The target is the regulatory protein RecX from Gammaproteobacteria.

Target sequence: MSKSFRDLNSDLFDSKDSKFLDPKYARKKAMDFLALREYGQKELINKLRSKGFSDEVSSSVVERLTEDGLQNDSRFIESFIRSRIKQGKGQLKITQELEQKNLPSQSIFRALDNLDMNWLELAHEVRIKKFGNNLPADFNKKAKQIRFLQSRGFENEIIRKILN

Starting minibinder sequence: SLARAFLRLRDAVQDSREDTLSDDEYREAADLLEEALDGVDNPEVRKHARELKQALRESRERGQVDASIFNSPPFRHFLIALFRYEEALA

Modelled complex:
């Protein structure tokens, strides 16, 4: 190992315990992440832990960032929903993905309600992009389109309105 | 602080639930941004302030400014840089 790399690694390890216990350094790193995108609170805590920060420092720093208004679960949820809509995902898939990120279902539903998204229109657009403008002529083609829209996470009520 | 003032403006815009900035909200954002450009000598803050100022001006020239500007990358980069600058001064 070159002296340069070894010396840097040694210095980092010598200060590592104090650095990973240092709330100011943890805050700097958390703000680096927040500059790139919105984060969920638990997600950002876990991100700091994955970088080596202690559980206590990770939690206290992120909770302070929430109090400061730099981290906000509602902003993260809205940003996530808008991103997934642009990918053509339906409400069920989006909800599932957010729940897998340990966000409360009540917060997810409130964000979806506030967004007032026209899921029927989105499902129409997604179907037309995949299959073209014409409605399916037979049961087999209809079944294929239903399965596709289900896989994108659209509710069966929405799919029935599109395909009868 | 300027950073806190921008946070309060973002919160007020979000609480209004309007799709676009009012004339008062636009003017407040522009005034705060000029205050940052006049008073902050940090190159990173100044860079992001100019980028946000440009984004605001371009949106205004096309019509009303979308309230989502306060959830946009230019705003996020500026706010974070400003927070860091102010914390370093303390």
């Amino acid at each position: 190992m070159s002296k340069s790399f070894r010396d840097l690694n040694s210095d980092l390890f010598d200060s590592k315990d104090s650095k990973f216990l240092d709330p100011k350094y943890a805050r700097k790193k958390a703000m680096d992440f927040l500059a790139l995108r919105e984060y969920g609170q638990k997600e950002l805590i876990n991100k700091l832990r994955s970088k080596g920060f202690s559980d206590e420092v990770s939690s206290s720093v992120v909770e302070r960032l929430t109090e400061d208004g730099l981290q906000n679960d509602s902003r993260f949820i809205e940003s996530f929903i808008r991103s997934r809509i642009k990918q053509g995902k339906g409400q069920l898939k989006i909800t599932q993905e957010l729940e897998q990120k340990n966000l409360p279902s009540q917060s997810i539903f409130r964000a979806l309600d506030n967004l007032d998204m026209n899921w029927l229109e989105l499902a129409h657009e997604v179907r037309i992009k995949k299959f073209g403008n014409n409605l399916p002529a037979d049961f087999n083609k209809k079944a294929k389109q239903i399965r596709f829209l289900q896989s994108r996470g659209f509710e069966n009520e929405i799919i029935r309105k599109i395909l009868n | 602080s300027l950073a806190r003032a921008f946070l309060r403006l973002r919160d007020a815009v979000q609480d209004s639930r309007e799709d676009t900035l009012s004339d008062d909200e636009y003017r407040e954002a522009a005034d705060l941004l000029e205050e940052a450009l006049d008073g902050v000598d940090n190159p990173e803050v100044r860079k992001h302030a100019r980028e946000l100022k440009q984004a605001l001006r371009e949106s205004r020239e096309r019509g009303q400014v979308d309230a989502s500007i306060f959830n946009s990358p230019p705003f996020r980069h500026f706010l974070i840089a400003l927070f860091r600058y102010e914390e370093a001064l303390a």

All structures and binding outcomes described here are computed predictions, and none has been measured.

With binder Phe83 swapped to Met and Arg84 to Ala, the first variant is predicted to bind less avidly than its parent, the starting design. Met83 keeps the ring's contacts with target Met31 and Leu70. Ala84, however, only grazes target Met31 and gives up the salt bridge to Asp32 and the hydrogen bond to the Lys28 backbone. Either swap could be responsible, and the parent is kept.

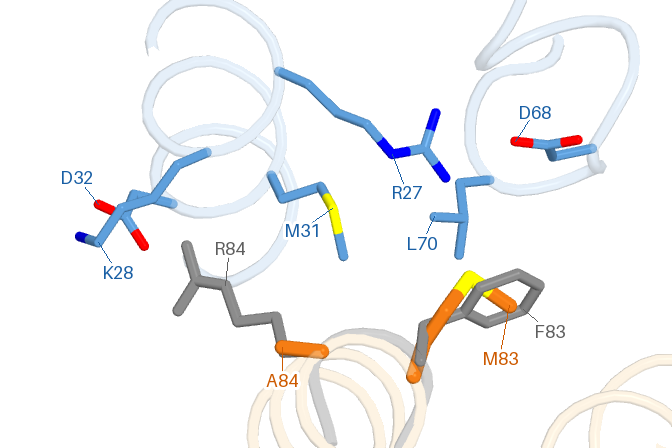
Phe83 to Met and Arg84 to Ala near target Lys28, Met31, Asp32 and Leu70, with old side chains gray, new ones orange and target residues blue. The close-ups each come from a single predicted structure, whose polar contacts are dashed; the discussion ignores those that don't recur across predictions.

Swapping Leu7 to Phe, Arg76 to His, Arg84 to Trp and Glu87 to Lys makes modelled binding far worse. The variant cannot be placed reliably on the target, so its contacts are unknown. In the parent, Arg76 donates hydrogen bonds to the backbone of target Leu34, Ala35 and Leu36, which the shorter His may not reach. Lys87 would also put a positive charge beside target Arg27, where Glu87 forms a salt bridge.

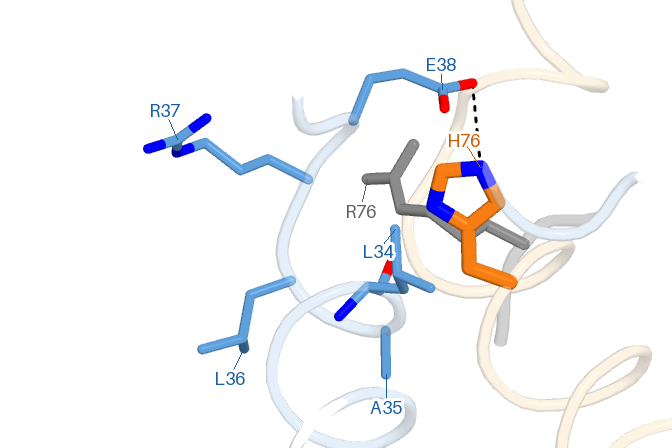
Arg76 to His beside target Leu34 to Glu38.

Against the parent, the variant with Gln14 to His and Ile80 to Met wins on predicted affinity. In binder helix 1, Gln14 merely brushes target Arg75, whereas His14 lies against Glu78 and hydrogen bonds to it. In helix 5, the longer, flexible Met80 retains target Met31, Ala35 and Leu70 and also reaches Leu34. These gains apparently outweigh the loss of binder Arg84's hydrogen bond to target Lys28. This variant becomes the parent.

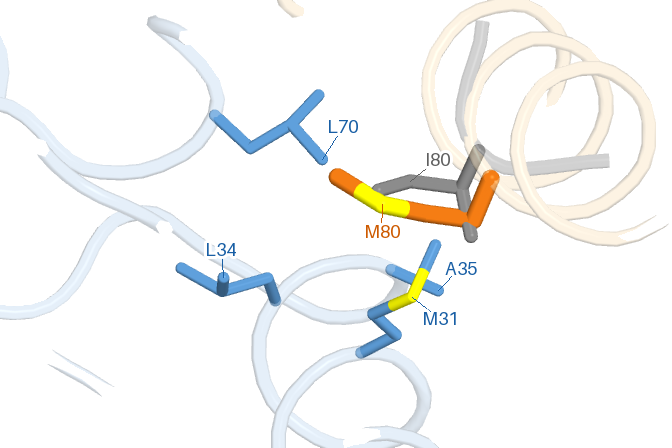
Ile80 to Met among target Met31, Leu34, Ala35 and Leu70.

With Arg76 to Tyr and Glu87 to Lys, the binder is expected to hold the target far less avidly. No dependable binding mode emerges. In the current parent, Arg76 hydrogen bonds to the backbone of target Leu34 and Arg37 and forms a salt bridge with Glu38. Neutral Tyr cannot supply that charge, and Lys87 would again face target Arg27, so both swaps are suspect.

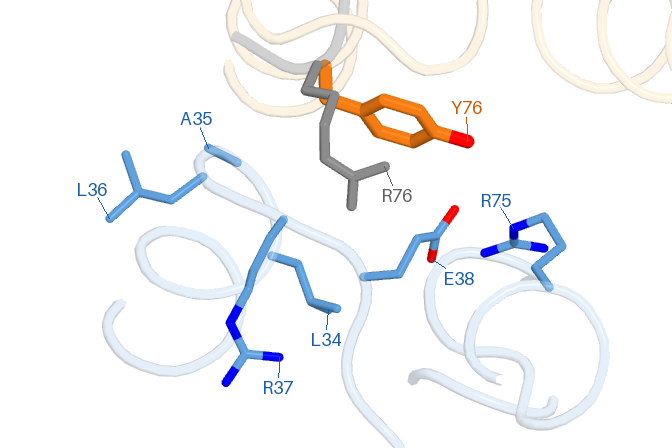
Arg76 to Tyr near target Leu34 to Glu38, with the variant superimposed on the parent's pose.

With Arg4 to Gln and Phe83 to Leu in place, predicted binding is worse. Arg4, in binder helix 1, engages target Asp68 through a salt bridge and a backbone hydrogen bond, while the shorter, neutral Gln makes no lasting contact. Leu83 still meets target Met31 and Leu70. The lost charge pair is the more visible explanation, though the smaller side chain at 83 may also contribute.

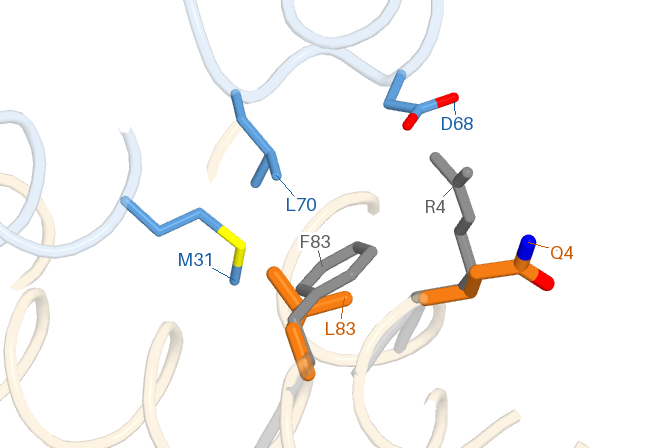
Arg4 to Gln and Phe83 to Leu near target Met31, Asp68 and Leu70.

The variant carrying Arg76 to Asn and Met80 to Trp loses heavily to the parent on predicted affinity. Its position on the target is unresolved. Asn lacks the reach and charge with which Arg76 engages target Glu38, and a rigid indole may not fit where Met80 settles among target Met31, Leu34, Ala35 and Leu70.

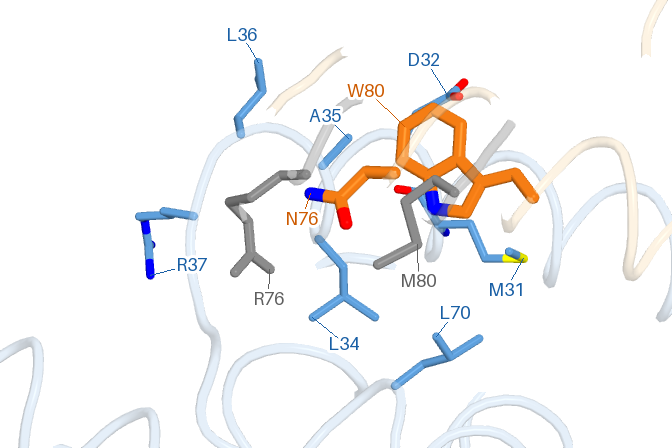
Arg76 to Asn and Met80 to Trp near target Met31, Leu34, Ala35, Arg37 and Leu70.

With Leu7 to Phe and Arg76 to Gly, the binder is expected to bind far less avidly. Again the model finds no trustworthy complex. Gly removes the whole side chain that grips the target's Leu34 to Glu38 segment, and may loosen binder helix 5. Leu7 only skims target Asp68, Gly69 and Leu70, and Phe's effect there cannot be separated.

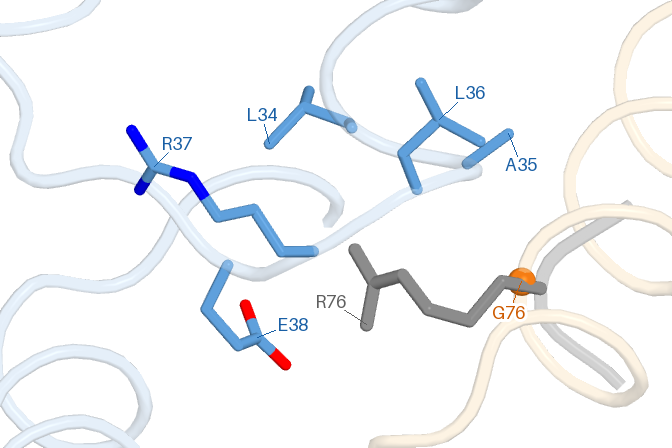
Arg76 to Gly beside target Leu34 to Glu38.

Combining Arg4 to Gly, Arg17 to Ile, His77 to Glu and Glu87 to Asp leaves computed binding much worse. The docking is too uncertain to interpret. The swaps remove the arginines that pair with target Asp68 and Glu78, put an acid where His77 rests against target Ala35, and shorten the side chain that reaches target Arg27. The damage may be cumulative.

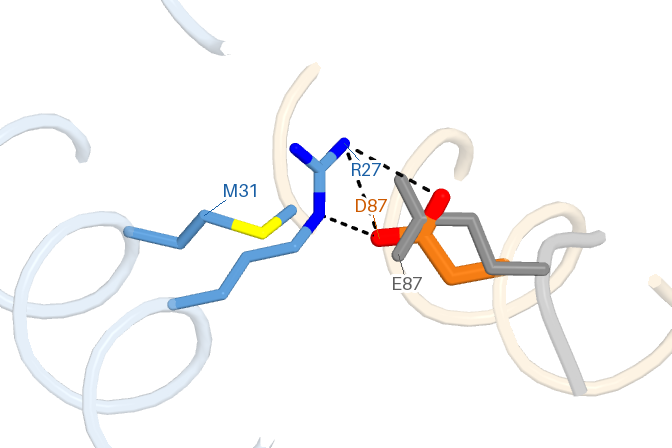
Glu87 to Asp near target Arg27 and Met31.

Against the parent, the variant with Arg4 to Tyr, Leu7 to Phe, Arg10 to Gln and Arg76 to Asp loses by a wide margin in modelled affinity. It adopts no convincing orientation. Asp76 would present negative charge to target Glu38 and nearby backbone carbonyls, and Tyr4 cannot form a salt bridge with target Asp68. The parent's Arg10 also hydrogen bonds to the backbone of target Gly69, which Gln may not preserve.

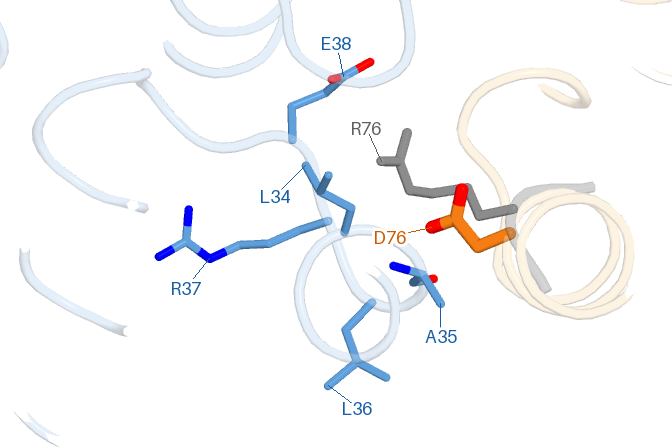
Arg76 to Asp near target Leu34 to Glu38, with the variant overlaid on the parent's pose.

With Ser68 to Glu and Arg84 to Met, the binder is predicted to bind more avidly. Binder Ser68, in helix 4, has no persistent partner, but Glu68 lies along target Arg82 and forms a salt bridge with it. Met84 trades the salt bridge to target Asp32 for hydrophobic contact with Met31, which suggests that a charge at 84 is dispensable. The two swaps share the credit and pass into the new parent.

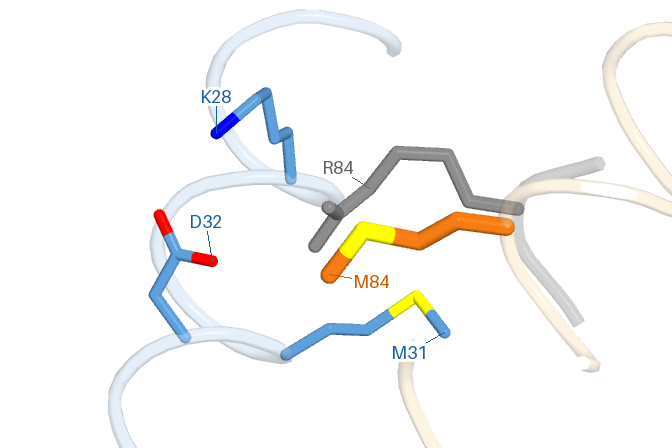
Arg84 to Met near target Lys28, Met31 and Asp32.

With Arg10 to His and Met84 to Asn in place, the binder is expected to bind far worse. His10 still contacts target Arg75 but loses the hydrogen bond to Gly69, and the short, polar Asn84 hardly reaches Met31. Binder Phe83 also loses target Met31, and binder Glu68 no longer lies along Arg82. New contacts from binder Leu7 to target Gly69 and binder Asn71 to target Ser79 apparently fail to compensate.

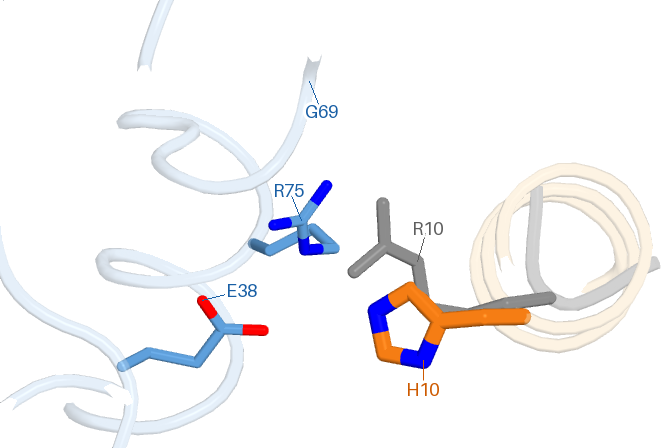
Arg10 to His near target Glu38, Gly69 and Arg75.

The variant with Val40 to Ile and Gln64 to Arg roughly ties the parent on predicted affinity. Both positions lie in binder loops and make no stable contact with the target before or after, which probably explains the indifference. Neither swap is retained.

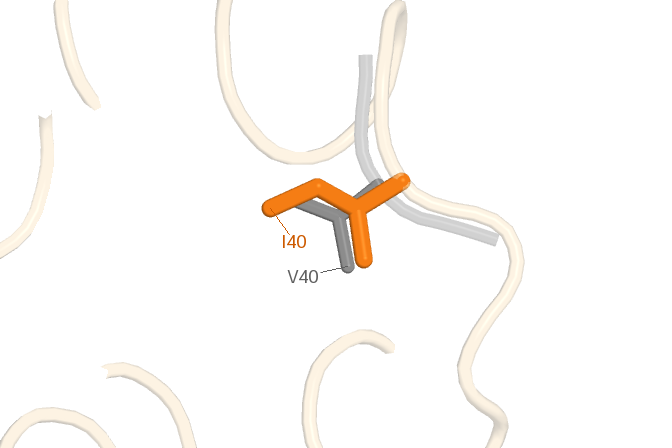
Val40 to Ile, with no target residue near enough to be shown.

With Met80 to Leu and Met84 to Ile, the binder is predicted to bind much less avidly. Leu80 keeps target Met31, Ala35 and Leu70 but, like the original Ile, misses Leu34. Ile84 keeps target Met31 and adds Lys28. These modest changes do not fully explain so large a drop, although branched side chains may fit this surface less well than flexible Met.

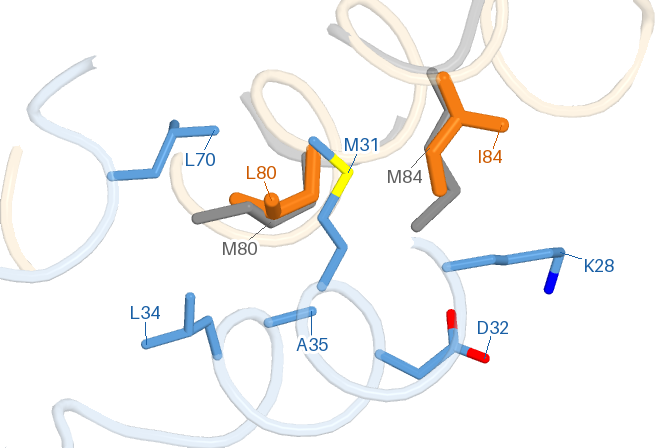
Met80 to Leu and Met84 to Ile near target Lys28, Met31, Leu34, Ala35 and Leu70.

With Arg10 to Met, Asp11 to Gln, Asp15 to Glu and Arg17 to Gly in place, predicted binding is better. Met10 gives up the hydrogen bond to target Gly69 but stays against Arg75 without Arg10's repelling charge, and Gln11 gains a hydrogen bond to Arg75. Binder His14 adds contact with target Arg75 and a hydrogen bond to Ser74, while binder Leu7 settles against target Gly69. Position 15 remains unengaged, and Gly17 loses target Asn114 and the salt bridge to Glu78. A better fit around target Arg75 seems to outweigh the losses, and all four swaps enter the parent.

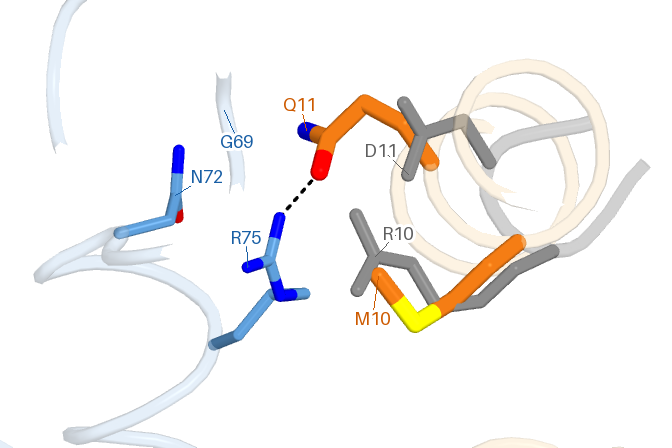
Arg10 to Met and Asp11 to Gln near target Gly69, Asn72 and Arg75.

Against this parent, the variant with Glu18 to Lys and Asp19 to Asn comes out about level in predicted affinity. Position 18 stays clear of the target. Asn19 hydrogen bonds to target Arg82, which Asp19 only grazes, but a bond from an exposed loop may gain little over bonding to water. The parent is unchanged.

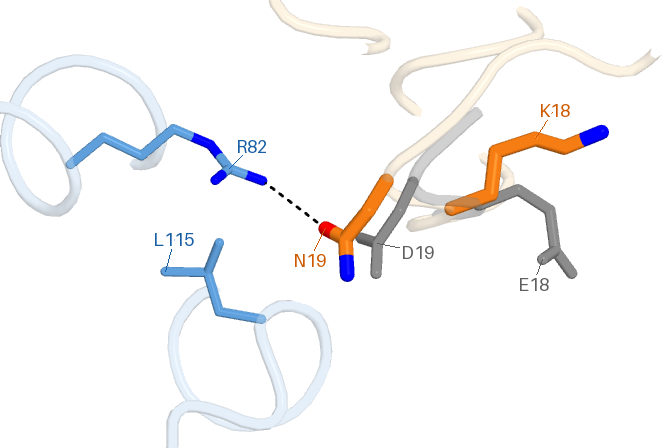
Glu18 to Lys and Asp19 to Asn near target Arg82 and Leu115.

With Pro73 to Ala and His77 to Lys, the binder is expected to bind much as before. Position 73 makes no sustained contact in either form. Lys77 only brushes target Ala35, where His77 sits more closely, suggesting that this contact matters little. The swaps are not adopted.

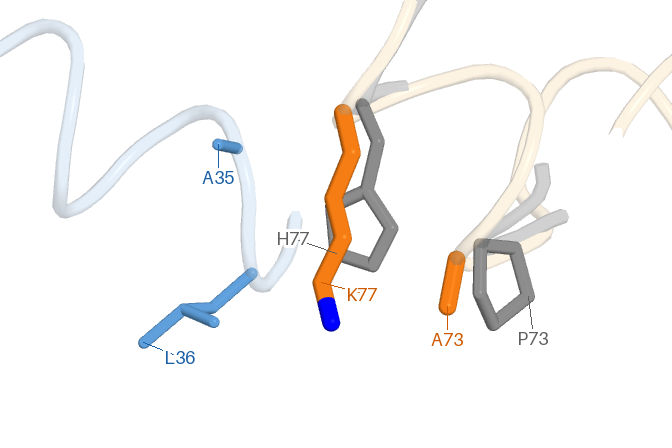
Pro73 to Ala and His77 to Lys near target Ala35 and Leu36.

With Leu7 to Tyr and Leu79 to Phe in place, predicted binding is far worse. The model cannot seat this variant with any certainty. In the parent, Leu7 rests against target Gly69 and Leu70, and Leu79 lightly touches the same Leu70. Aromatic rings at both positions may crowd that loop or disturb the fit between binder helices 1 and 5.

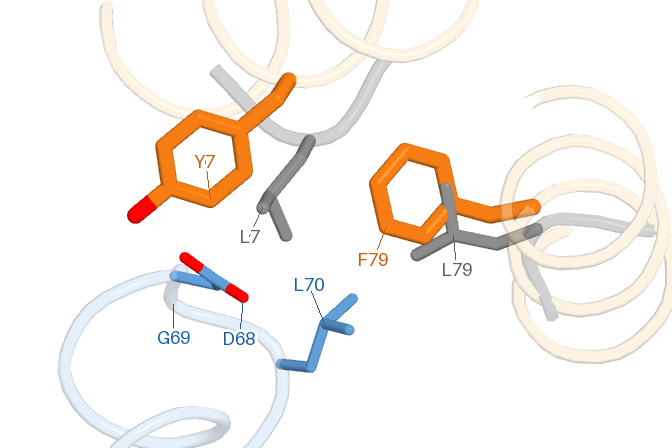
Leu7 to Tyr and Leu79 to Phe near target Asp68, Gly69 and Leu70.

The variant with Arg76 to Lys and Glu87 to Met loses badly on predicted affinity. No reliable complex is obtained. Lys keeps the charge but lacks the broad guanidinium group with which Arg76 engages the target backbone and Glu38 together. Met87 cannot form the salt bridge to target Arg27, so the loss cannot be assigned to position 76 alone.

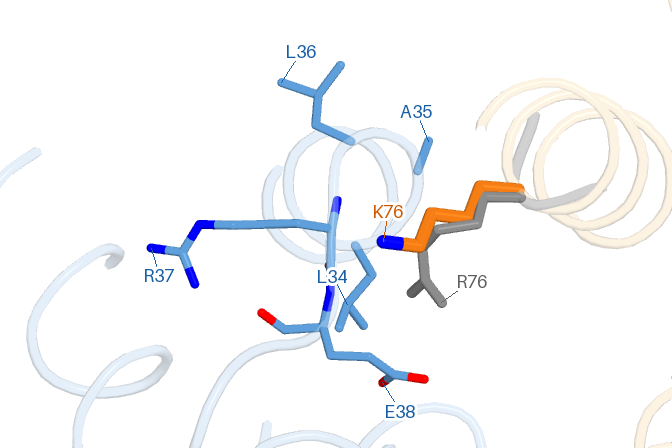
Arg76 to Lys near target Leu34 to Glu38, with the variant superimposed on the parent's pose.

The best design overall is the parent left standing, which carries Arg10 to Met, Asp11 to Gln, Gln14 to His, Asp15 to Glu, Arg17 to Gly, Ser68 to Glu, Ile80 to Met and Arg84 to Met. It is predicted to bind far better than the starting design, with a confidently modelled interface.

Final sequence: SLARAFLRLMQAVHESGEDTLSDDEYREAADLLEEALDGVDNPEVRKHARELKQALRESRERGQVDAEIFNSPPFRHFLMALFMYEEALA

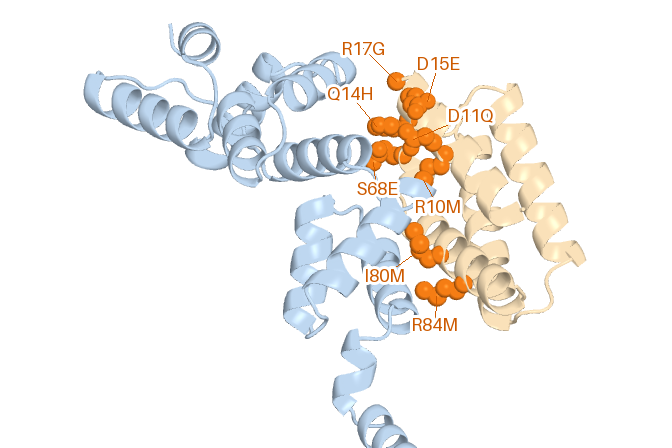
The whole final complex, with the target pale blue, the binder pale orange and side chains that differ from the start as orange spheres.

The predictions favor a hydrophobic center on binder helix 5, with flexible Met80 and Met84 and aromatic Phe83 covering the patch formed by target Met31, Leu34, Ala35 and Leu70, and Leu7 adjoining it from helix 1. Around this center they favor long, complementary charges: binder Arg76 for target Glu38 and the neighboring backbone, binder Glu87 for target Arg27, binder Arg4 for target Asp68, and binder Glu68 for target Arg82. Near target Ser74, Arg75 and Glu78, they favor nonpolar Met10 alongside hydrogen-bonding Gln11 and His14.

The predictions disfavor replacing binder Arg76, Glu87 or Arg4, placing aromatic rings at 7 or 79, using branched or bulky residues at 80, and shortening the side chain at 84. Binder positions 18, 19, 40, 64 and 73 appear tolerant, as does Lys at 77. Every variant combines several swaps, so these preferences for single positions remain inferences.